# Designing a minibinder for a WXG100 family protein

The target is a WXG100 family type VII secretion target from Lachnospiraceae, possibly a single domain of the protein.

Target sequence: MASENIKIDYKKVESDINSIKSSANDKIEVSGNNINQSASSILHDAEGDFAGAIRIQLKNDKTLCSSMSEMINELATAVSNVLQTFKQSDASMSKKMNKGKGKKK

Starting binder: QPGEKIERAKEAMRRHAAGEPITKQEVFEEIREAVEEAKNRPLSPELLLDLLRAMADFLDSFN

Predicted starting complex, target first:
Amino acid sequence: MASENIKIDYKKVESDINSIKSSANDKIEVSGNNINQSASSILHDAEGDFAGAIRIQLKNDKTLCSSMSEMINELATAVSNVLQTFKQSDASMSKKMNKGKGKKK
Amino acid sequence: QPGEKIERAKEAMRRHAAGEPITKQEVFEEIREAVEEAKNRPLSPELLLDLLRAMADFLDSFN
């Protein structure tokens, strides 16, 4: 009842973090390259209000891609920190269970 | 309300994917708030992975 443990597959979570980071970094690289190529090949010779608005939108998209990369790294670090805390709590709880009476101590 | 900002970020990404009138900038603001929640509160790893996966999928909207 109150002693149920939540089993966390730490290796799977760590593997999922790395897989998601790799997938995100690949998508960011592709998107950044596409944005740069669009700016270079389409807008280099273009003028007028529509070209200007498109140019601003592409710059904003590039900035958002960079911000997303930073936030993905921050979130992955946060997950790793939470996992480490859970690992330490699980180990401490297991030791208390083996001694039988953590509450009396 | 633990995880509230993560749910808001997921909803913002869903609305953008559905073509609703929410901008990428507005979605990123919600994501920033959710990441700050993740850094400052003890949330479950599964919830954080769910957010991370949603963010990676959202990148498809950039091509």

All structures here are computed, and every verdict on binding is a prediction drawn from a modeled interface rather than a measurement.

## Candidate 1

Q: In the starting binder, the first incumbent, helix 2 presses F28 against the target's L64, S67, M68 and M71, and I31 against M71. Are F28I and I31F a good or bad idea for binding?

A: Neither, really. Predicted binding holds about steady, and the incumbent stays. I28 keeps only the target's L64 and M68, while F31 settles on M68. Binder A56 also loses a backbone hydrogen bond to target K27. The new ring may make up for the one removed.

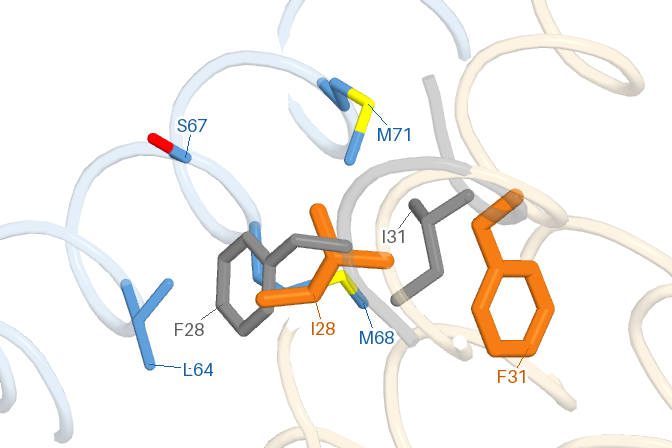
F28I and I31F beside target L64, S67, M68 and M71, with old side chains gray, new ones orange and target residues blue. Only one of the repeated predictions is pictured each time, with dashes for its possible hydrogen bonds; the text counts only contacts that most of the models share.

## Candidate 2

Q: Binder A38, in helix 2, grazes target L75 and A78. D60, in helix 3, lies against target K27 and forms a salt bridge with it. Predict the consequence of A38M and D60S for target engagement.

A: Probably weaker engagement, and no reliable bound arrangement emerges. Methionine may be too bulky for the space alanine occupies, and serine cannot form a salt bridge, but the two effects are not separated.

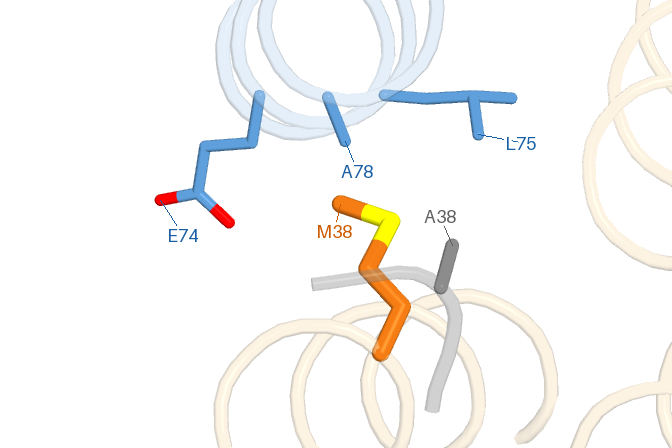
A38M with target E74, L75 and A78.

## Candidate 3

Q: Binder K24, in helix 2, forms a salt bridge with target D61, and the backbone of A56, in helix 3, hydrogen-bonds to target K27. True or false: the K24N, A56F variant would outperform the incumbent.

A: False, it is predicted to underperform, and its placement on the target is uncertain. Asparagine gives up a charge pair, while phenylalanine may crowd a spot where the helix runs close to the target.

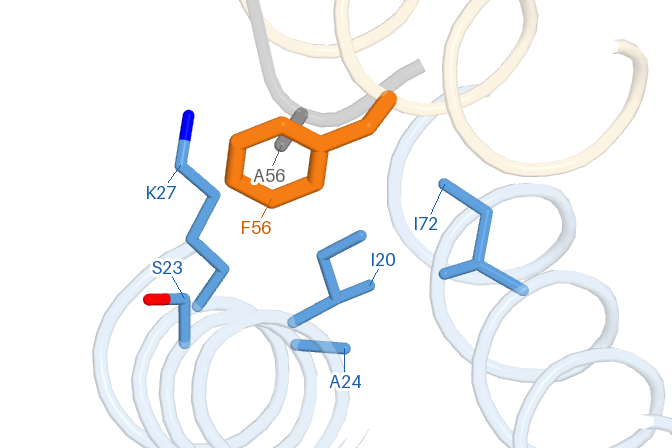
A56F with target I20, S23, A24, K27 and I72.

## Candidate 4

Q: Binder I31 rests on target M71, and F58, in helix 3, on target M68. Are I31L and F58Y a good or bad idea?

A: A good idea: predicted affinity rises, and this becomes the incumbent. L31 reaches both methionines, and Y58 keeps M68. Elsewhere, binder L48 gains target A78 while binder P45 leaves target L83. Leucine branches farther from the backbone than isoleucine and may fit this greasy patch better, though the tyrosine could also contribute.

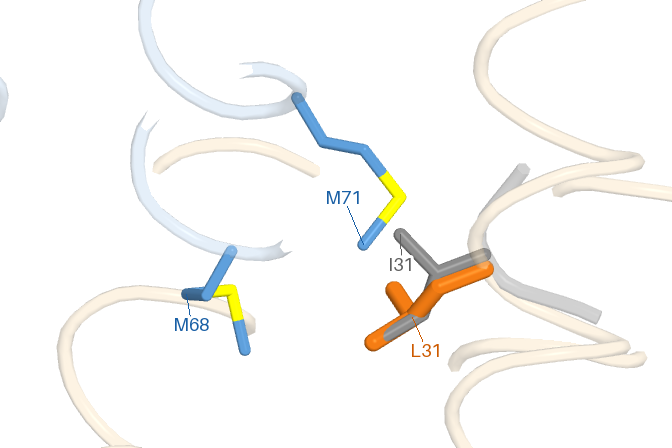
I31L with target M68 and M71.

## Candidate 5

Q: Binder K39, in helix 2, forms a salt bridge with target E74, and Y58 touches target M68. What do K39R and Y58F do to engagement?

A: Probably much weaker engagement, with no dependable model of the complex. Arginine keeps the positive charge and phenylalanine keeps the ring, so the old contacts do not explain so large a drop.

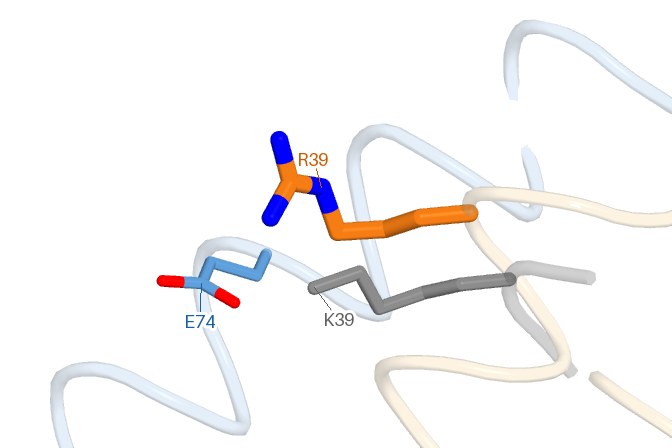
K39R with target E74.

## Candidate 6

Q: Binder K39 pairs with target E74, while P42 sits in a loop with no lasting target contact. True or false: the K39R, P42G variant would beat the incumbent.

A: False, it is predicted to fall far short. Neither R39 nor G42 holds on to the target, so the E74 salt bridge is gone. Trading rigid proline for flexible glycine may loosen the link between the helices, but that effect is not isolated.

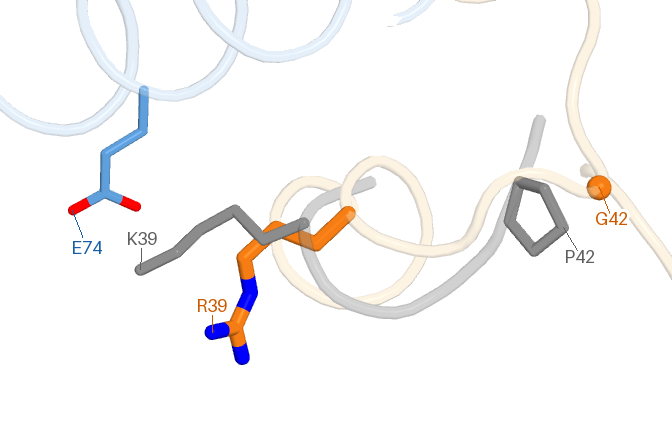
K39R and P42G with target E74.

## Candidate 7

Q: Binder L43, in the loop, brushes target V82. L48, in helix 3, nestles against target L75, A78 and V79. Are L43Y and L48R a good or bad idea?

A: A bad idea; predicted binding drops sharply, and the binder finds no convincing position. A long, positively charged arginine may sit poorly on this nonpolar patch, or the bulky tyrosine may disturb the loop.

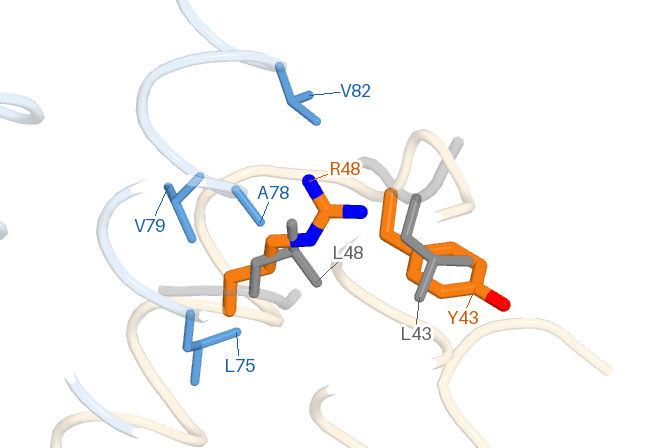
L48R and L43Y with target L75, A78, V79 and V82.

## Candidate 8

Q: In helix 2, binder K24 pairs with target D61 and touches L64, while binder E36 lies near the like-charged target E74. Predict the consequence of K24E and E36V.

A: Probably far weaker engagement, without a trustworthy bound structure. E24 would face the negative D61, turning attraction into repulsion. That plausibly outweighs any relief from removing the charge at 36.

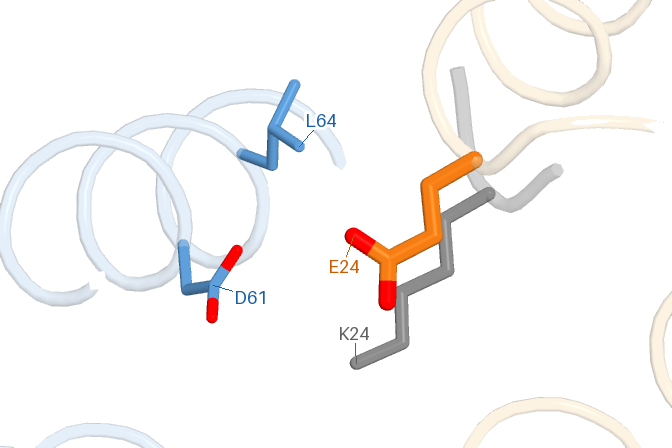
K24E with target D61 and L64.

## Candidate 9

Q: In helix 3, binder R53 forms a salt bridge with target D16 and leans on I20. Binder L59 fits among target A24, K27, I28 and M68. True or false: R53E with L59K would outperform the incumbent.

A: False, the pair is predicted to do much worse, and the docking is unresolved. Both substitutions would bring like charges together: E53 near target D16, and K59 near target K27. Lysine also puts a charge into a largely hydrophobic site.

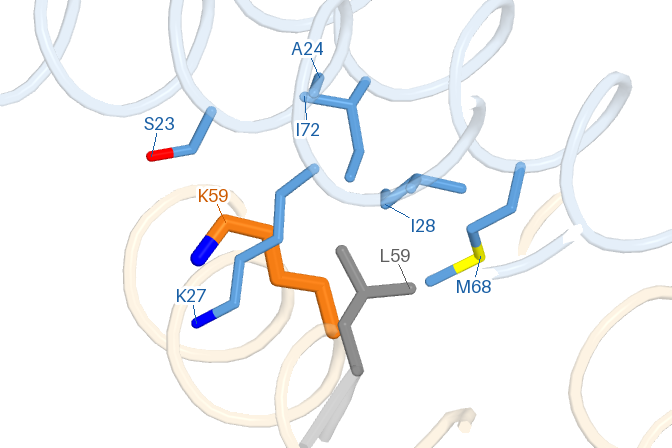
L59K with target S23, A24, K27, I28, M68 and I72.

## Candidate 10

Q: Binder L48 contacts target L75, A78 and V79, and binder D60 pairs with target K27. Are L48E and D60S a good or bad idea?

A: Neither. Predicted binding is about level, so the incumbent stays. E48 retains only target V79, S60 hydrogen-bonds to K27, and binder P45 regains target L83. These contacts may offset the losses. The result suggests that position 48 can tolerate some charged residues and that A38M is the likelier problem in candidate 2.

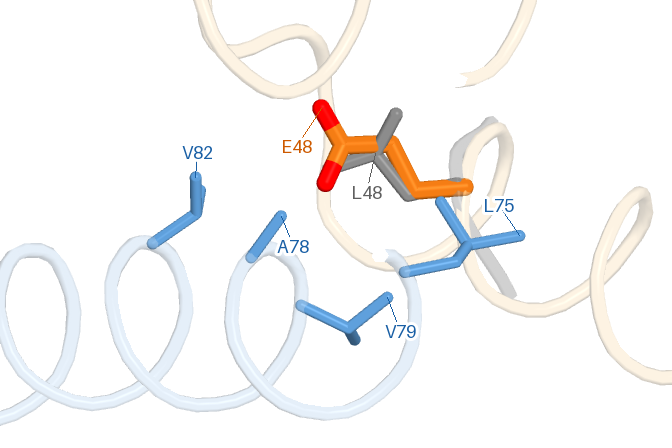
L48E with target L75, A78, V79 and V82.

## Candidate 11

Q: Binder F28 covers target L64, S67, M68 and M71, and binder L59 meets target A24, K27, I28 and M68. How do F28I and L59I affect engagement?

A: Probably weaker engagement. Binder I28 holds only target L64 and M68, and I59 only target I28 and M68. Binder L48 also leaves target A78, and the salt bridge from binder R53 to target D16 disappears. Thinner packing at both positions is a likely cause.

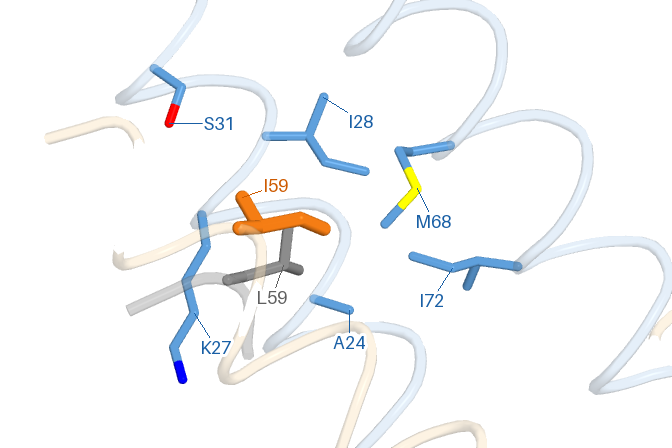
L59I with target A24, K27, I28, S31, M68 and I72.

## Candidate 12

Q: Binder F28 spans the target patch from L64 to M71, while D57, in helix 3, has no persistent target contact in the incumbent. True or false: F28I with D57A would bind better.

A: False, it is predicted to bind far worse, with no credible placement. Since D57 has no contact to lose, suspicion falls on removing the ring at 28, this time with no new ring at 31. An indirect effect of A57 remains possible.

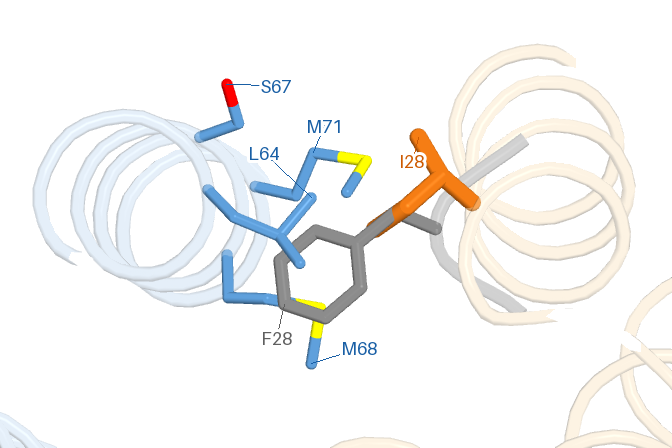
F28I with target L64, S67, M68 and M71.

## Candidate 13

Q: Binder Q25, in helix 2, just skims target L64, which binder F28 also contacts along with S67, M68 and M71. Are Q25D and F28I a good or bad idea?

A: A bad idea; predicted affinity falls steeply, and the complex cannot be modeled with confidence. Isoleucine probably covers less of the patch, and aspartate adds a negative charge beside a hydrophobic residue, not far from target D61.

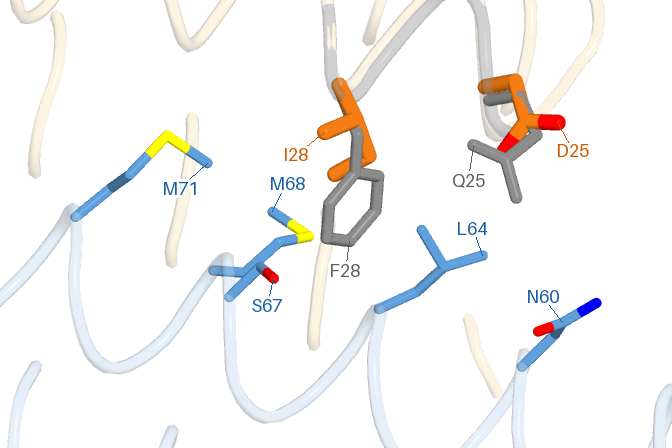
F28I and Q25D with target N60, L64, S67, M68 and M71.

## Candidate 14

Q: Binder E46 and F62 sit near opposite ends of helix 3, and neither touches the target consistently in the incumbent. Predict the consequence of E46D and F62L.

A: Probably weaker engagement. The new residues make no stable contact either, yet binder L48 loses target A78, binder L52 loses target A76, and binder R53 loses its salt bridge to target D16. The effect seems indirect, perhaps because aspartate favors helices less than glutamate does.

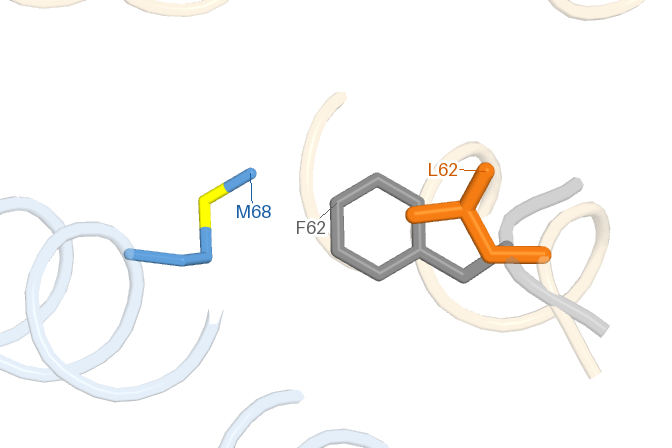
F62L with target M68.

## Candidate 15

Q: Binder R32, in helix 2, lies on target M71 and forms a salt bridge with E74. Binder L49, in helix 3, contacts target V13, D16 and I17. True or false: R32L with L49I would outperform the incumbent.

A: False, it is expected to trail badly, and no clear binding mode appears. Leucine cannot pair with E74, and isoleucine's branch next to the backbone may fit poorly at 49. Either could be responsible.

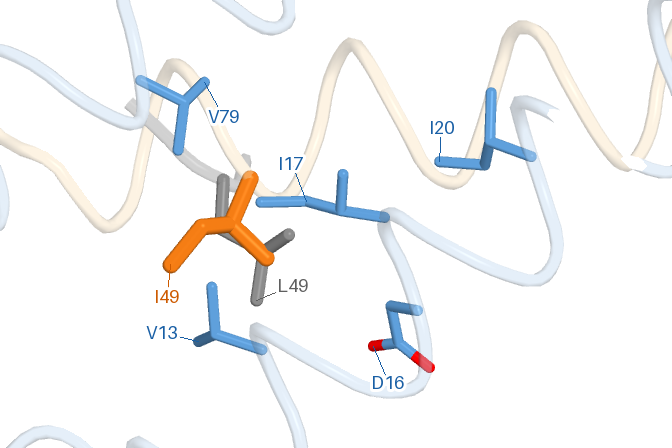
L49I with target V13, D16, I17, I20 and V79.

## Candidate 16

Q: Along helix 3, binder L49 touches target V13, D16 and I17, and binder M55 tucks against target M68, M71 and I72. Are L49N and M55L a good or bad idea?

A: A bad idea; predicted binding drops a long way, leaving the binder's position in doubt. Polar asparagine offers little to valine and isoleucine, and leucine may lack the reach and flexibility of methionine.

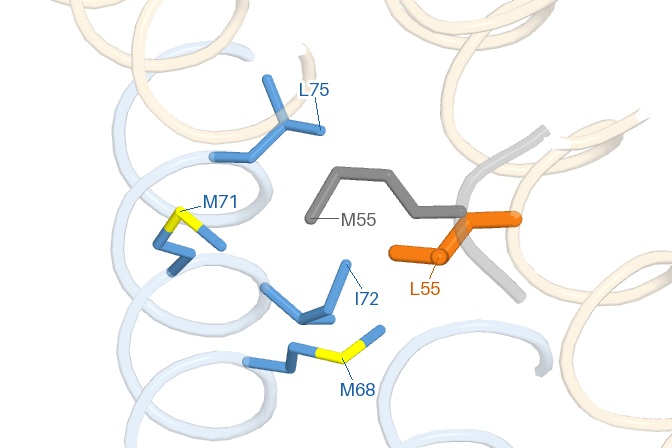
M55L with target M68, M71, I72 and L75.

## Candidate 17

Q: Binder K39 pairs with target E74, and binder L59 sits among target A24, K27, I28 and M68. Predict the consequence of K39R and L59I.

A: Probably much stronger engagement, and this becomes the incumbent. The binder shifts on the target. R39 keeps the E74 salt bridge, while I59 now meets target I20, S23, A24, K27 and I72. Binder K24 gains target C65 and M68, Q25 gains target L64, and binder E36 is no longer close to target E74. In exchange, binder P45 leaves target V82 and L48 leaves target L75.

Both substitutions appear in earlier losing candidates with other partners. The gain therefore probably comes from the new seating of the whole binder, and neither can take the credit alone.

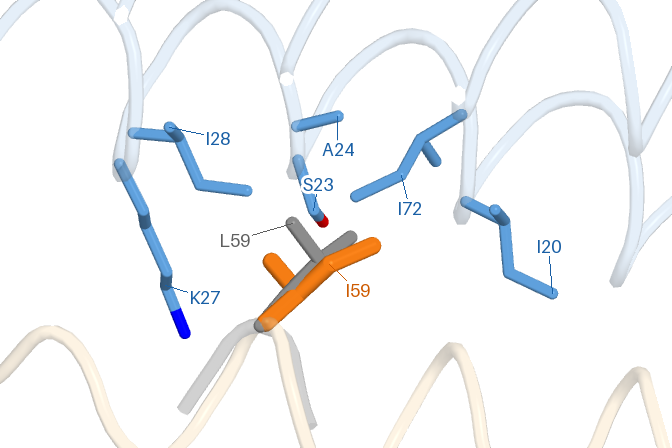
L59I with target I20, S23, A24, K27, I28 and I72, the old binder laid onto the new pose.

## Candidate 18

Q: In the new incumbent, binder F28 still covers target L64, S67, M68 and M71, and binder A56 rests on target I20. True or false: F28I with A56V would do better.

A: False, it is predicted to do far worse, with no well-defined complex. Isoleucine likely underfills the space the ring occupies, while valine may crowd target I20.

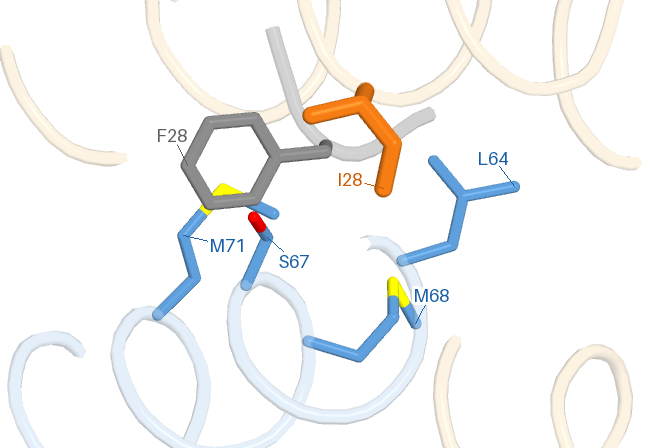
F28I with target L64, S67, M68 and M71.

## Candidate 19

Q: In helix 3, binder L49 touches target V13, and binder L52 sits against target I17, I20 and V79. Are L49N and L52I a good or bad idea?

A: A bad idea; predicted affinity drops heavily, and the bound arrangement is unreliable. Asparagine again replaces a hydrophobic contact with a polar group, and isoleucine may be the wrong shape for the site at 52. The incumbent stays.

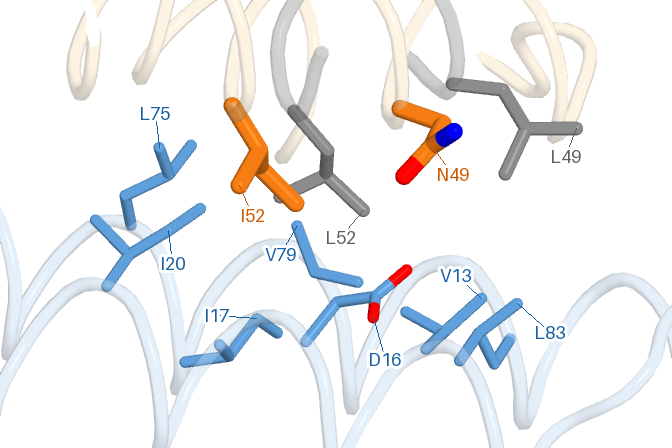
L52I and L49N with target V13, D16, I17, I20, L75, V79 and L83.

## The final design

The best design overall is candidate 17, which carries I31L, K39R, F58Y and L59I. It is predicted to bind far better than the starting binder, and its interface is modeled with confidence.

Final binder: QPGEKIERAKEAMRRHAAGEPITKQEVFEELREAVEEARNRPLSPELLLDLLRAMADYIDSFN

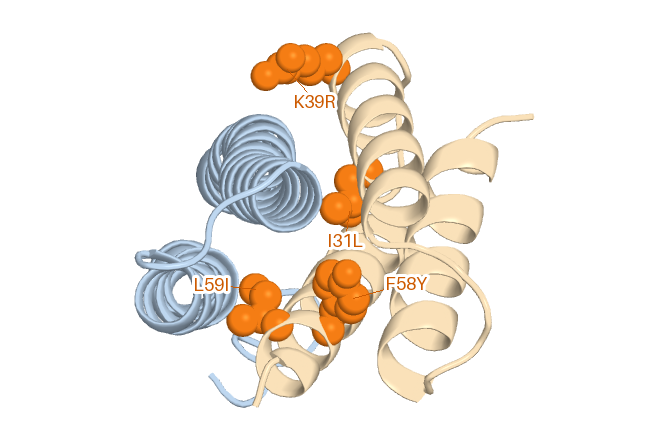
The final complex, with the target pale blue, the binder pale orange and the side chains that differ from the start as orange spheres.

## What this target wants from a binder

The predictions favor two helices presenting hydrophobic side chains to the target's helical face. In binder helix 2, that means an aromatic F28 over target L64, S67, M68 and M71, with L31 on target M71 and I72. In helix 3, it means leucines at 49 and 52 toward target V13, I17, I20 and V79, a flexible M55 on target I72, L75 and A76, and a small A56 against target I20. Y58 covers target M68 and I72, while I59 fits near target A24 and K27 in the design that also has R39.

Around that core, the models favor complementary charges: binder K24 with target D61, R39 with target E74, and D60 with target K27. Positions 48 and 60 look more forgiving, since glutamate and serine there together leave predicted binding about unchanged.

The predictions argue against losing the ring at 28 without compensation, enlarging A38 or A56, making 49 polar, placing lysine at 59, and reversing the charge at 24 or 53. Each warning rests on paired substitutions, so it remains an inference. Even conservative swaps fare very differently with different partners, and are best judged in combination.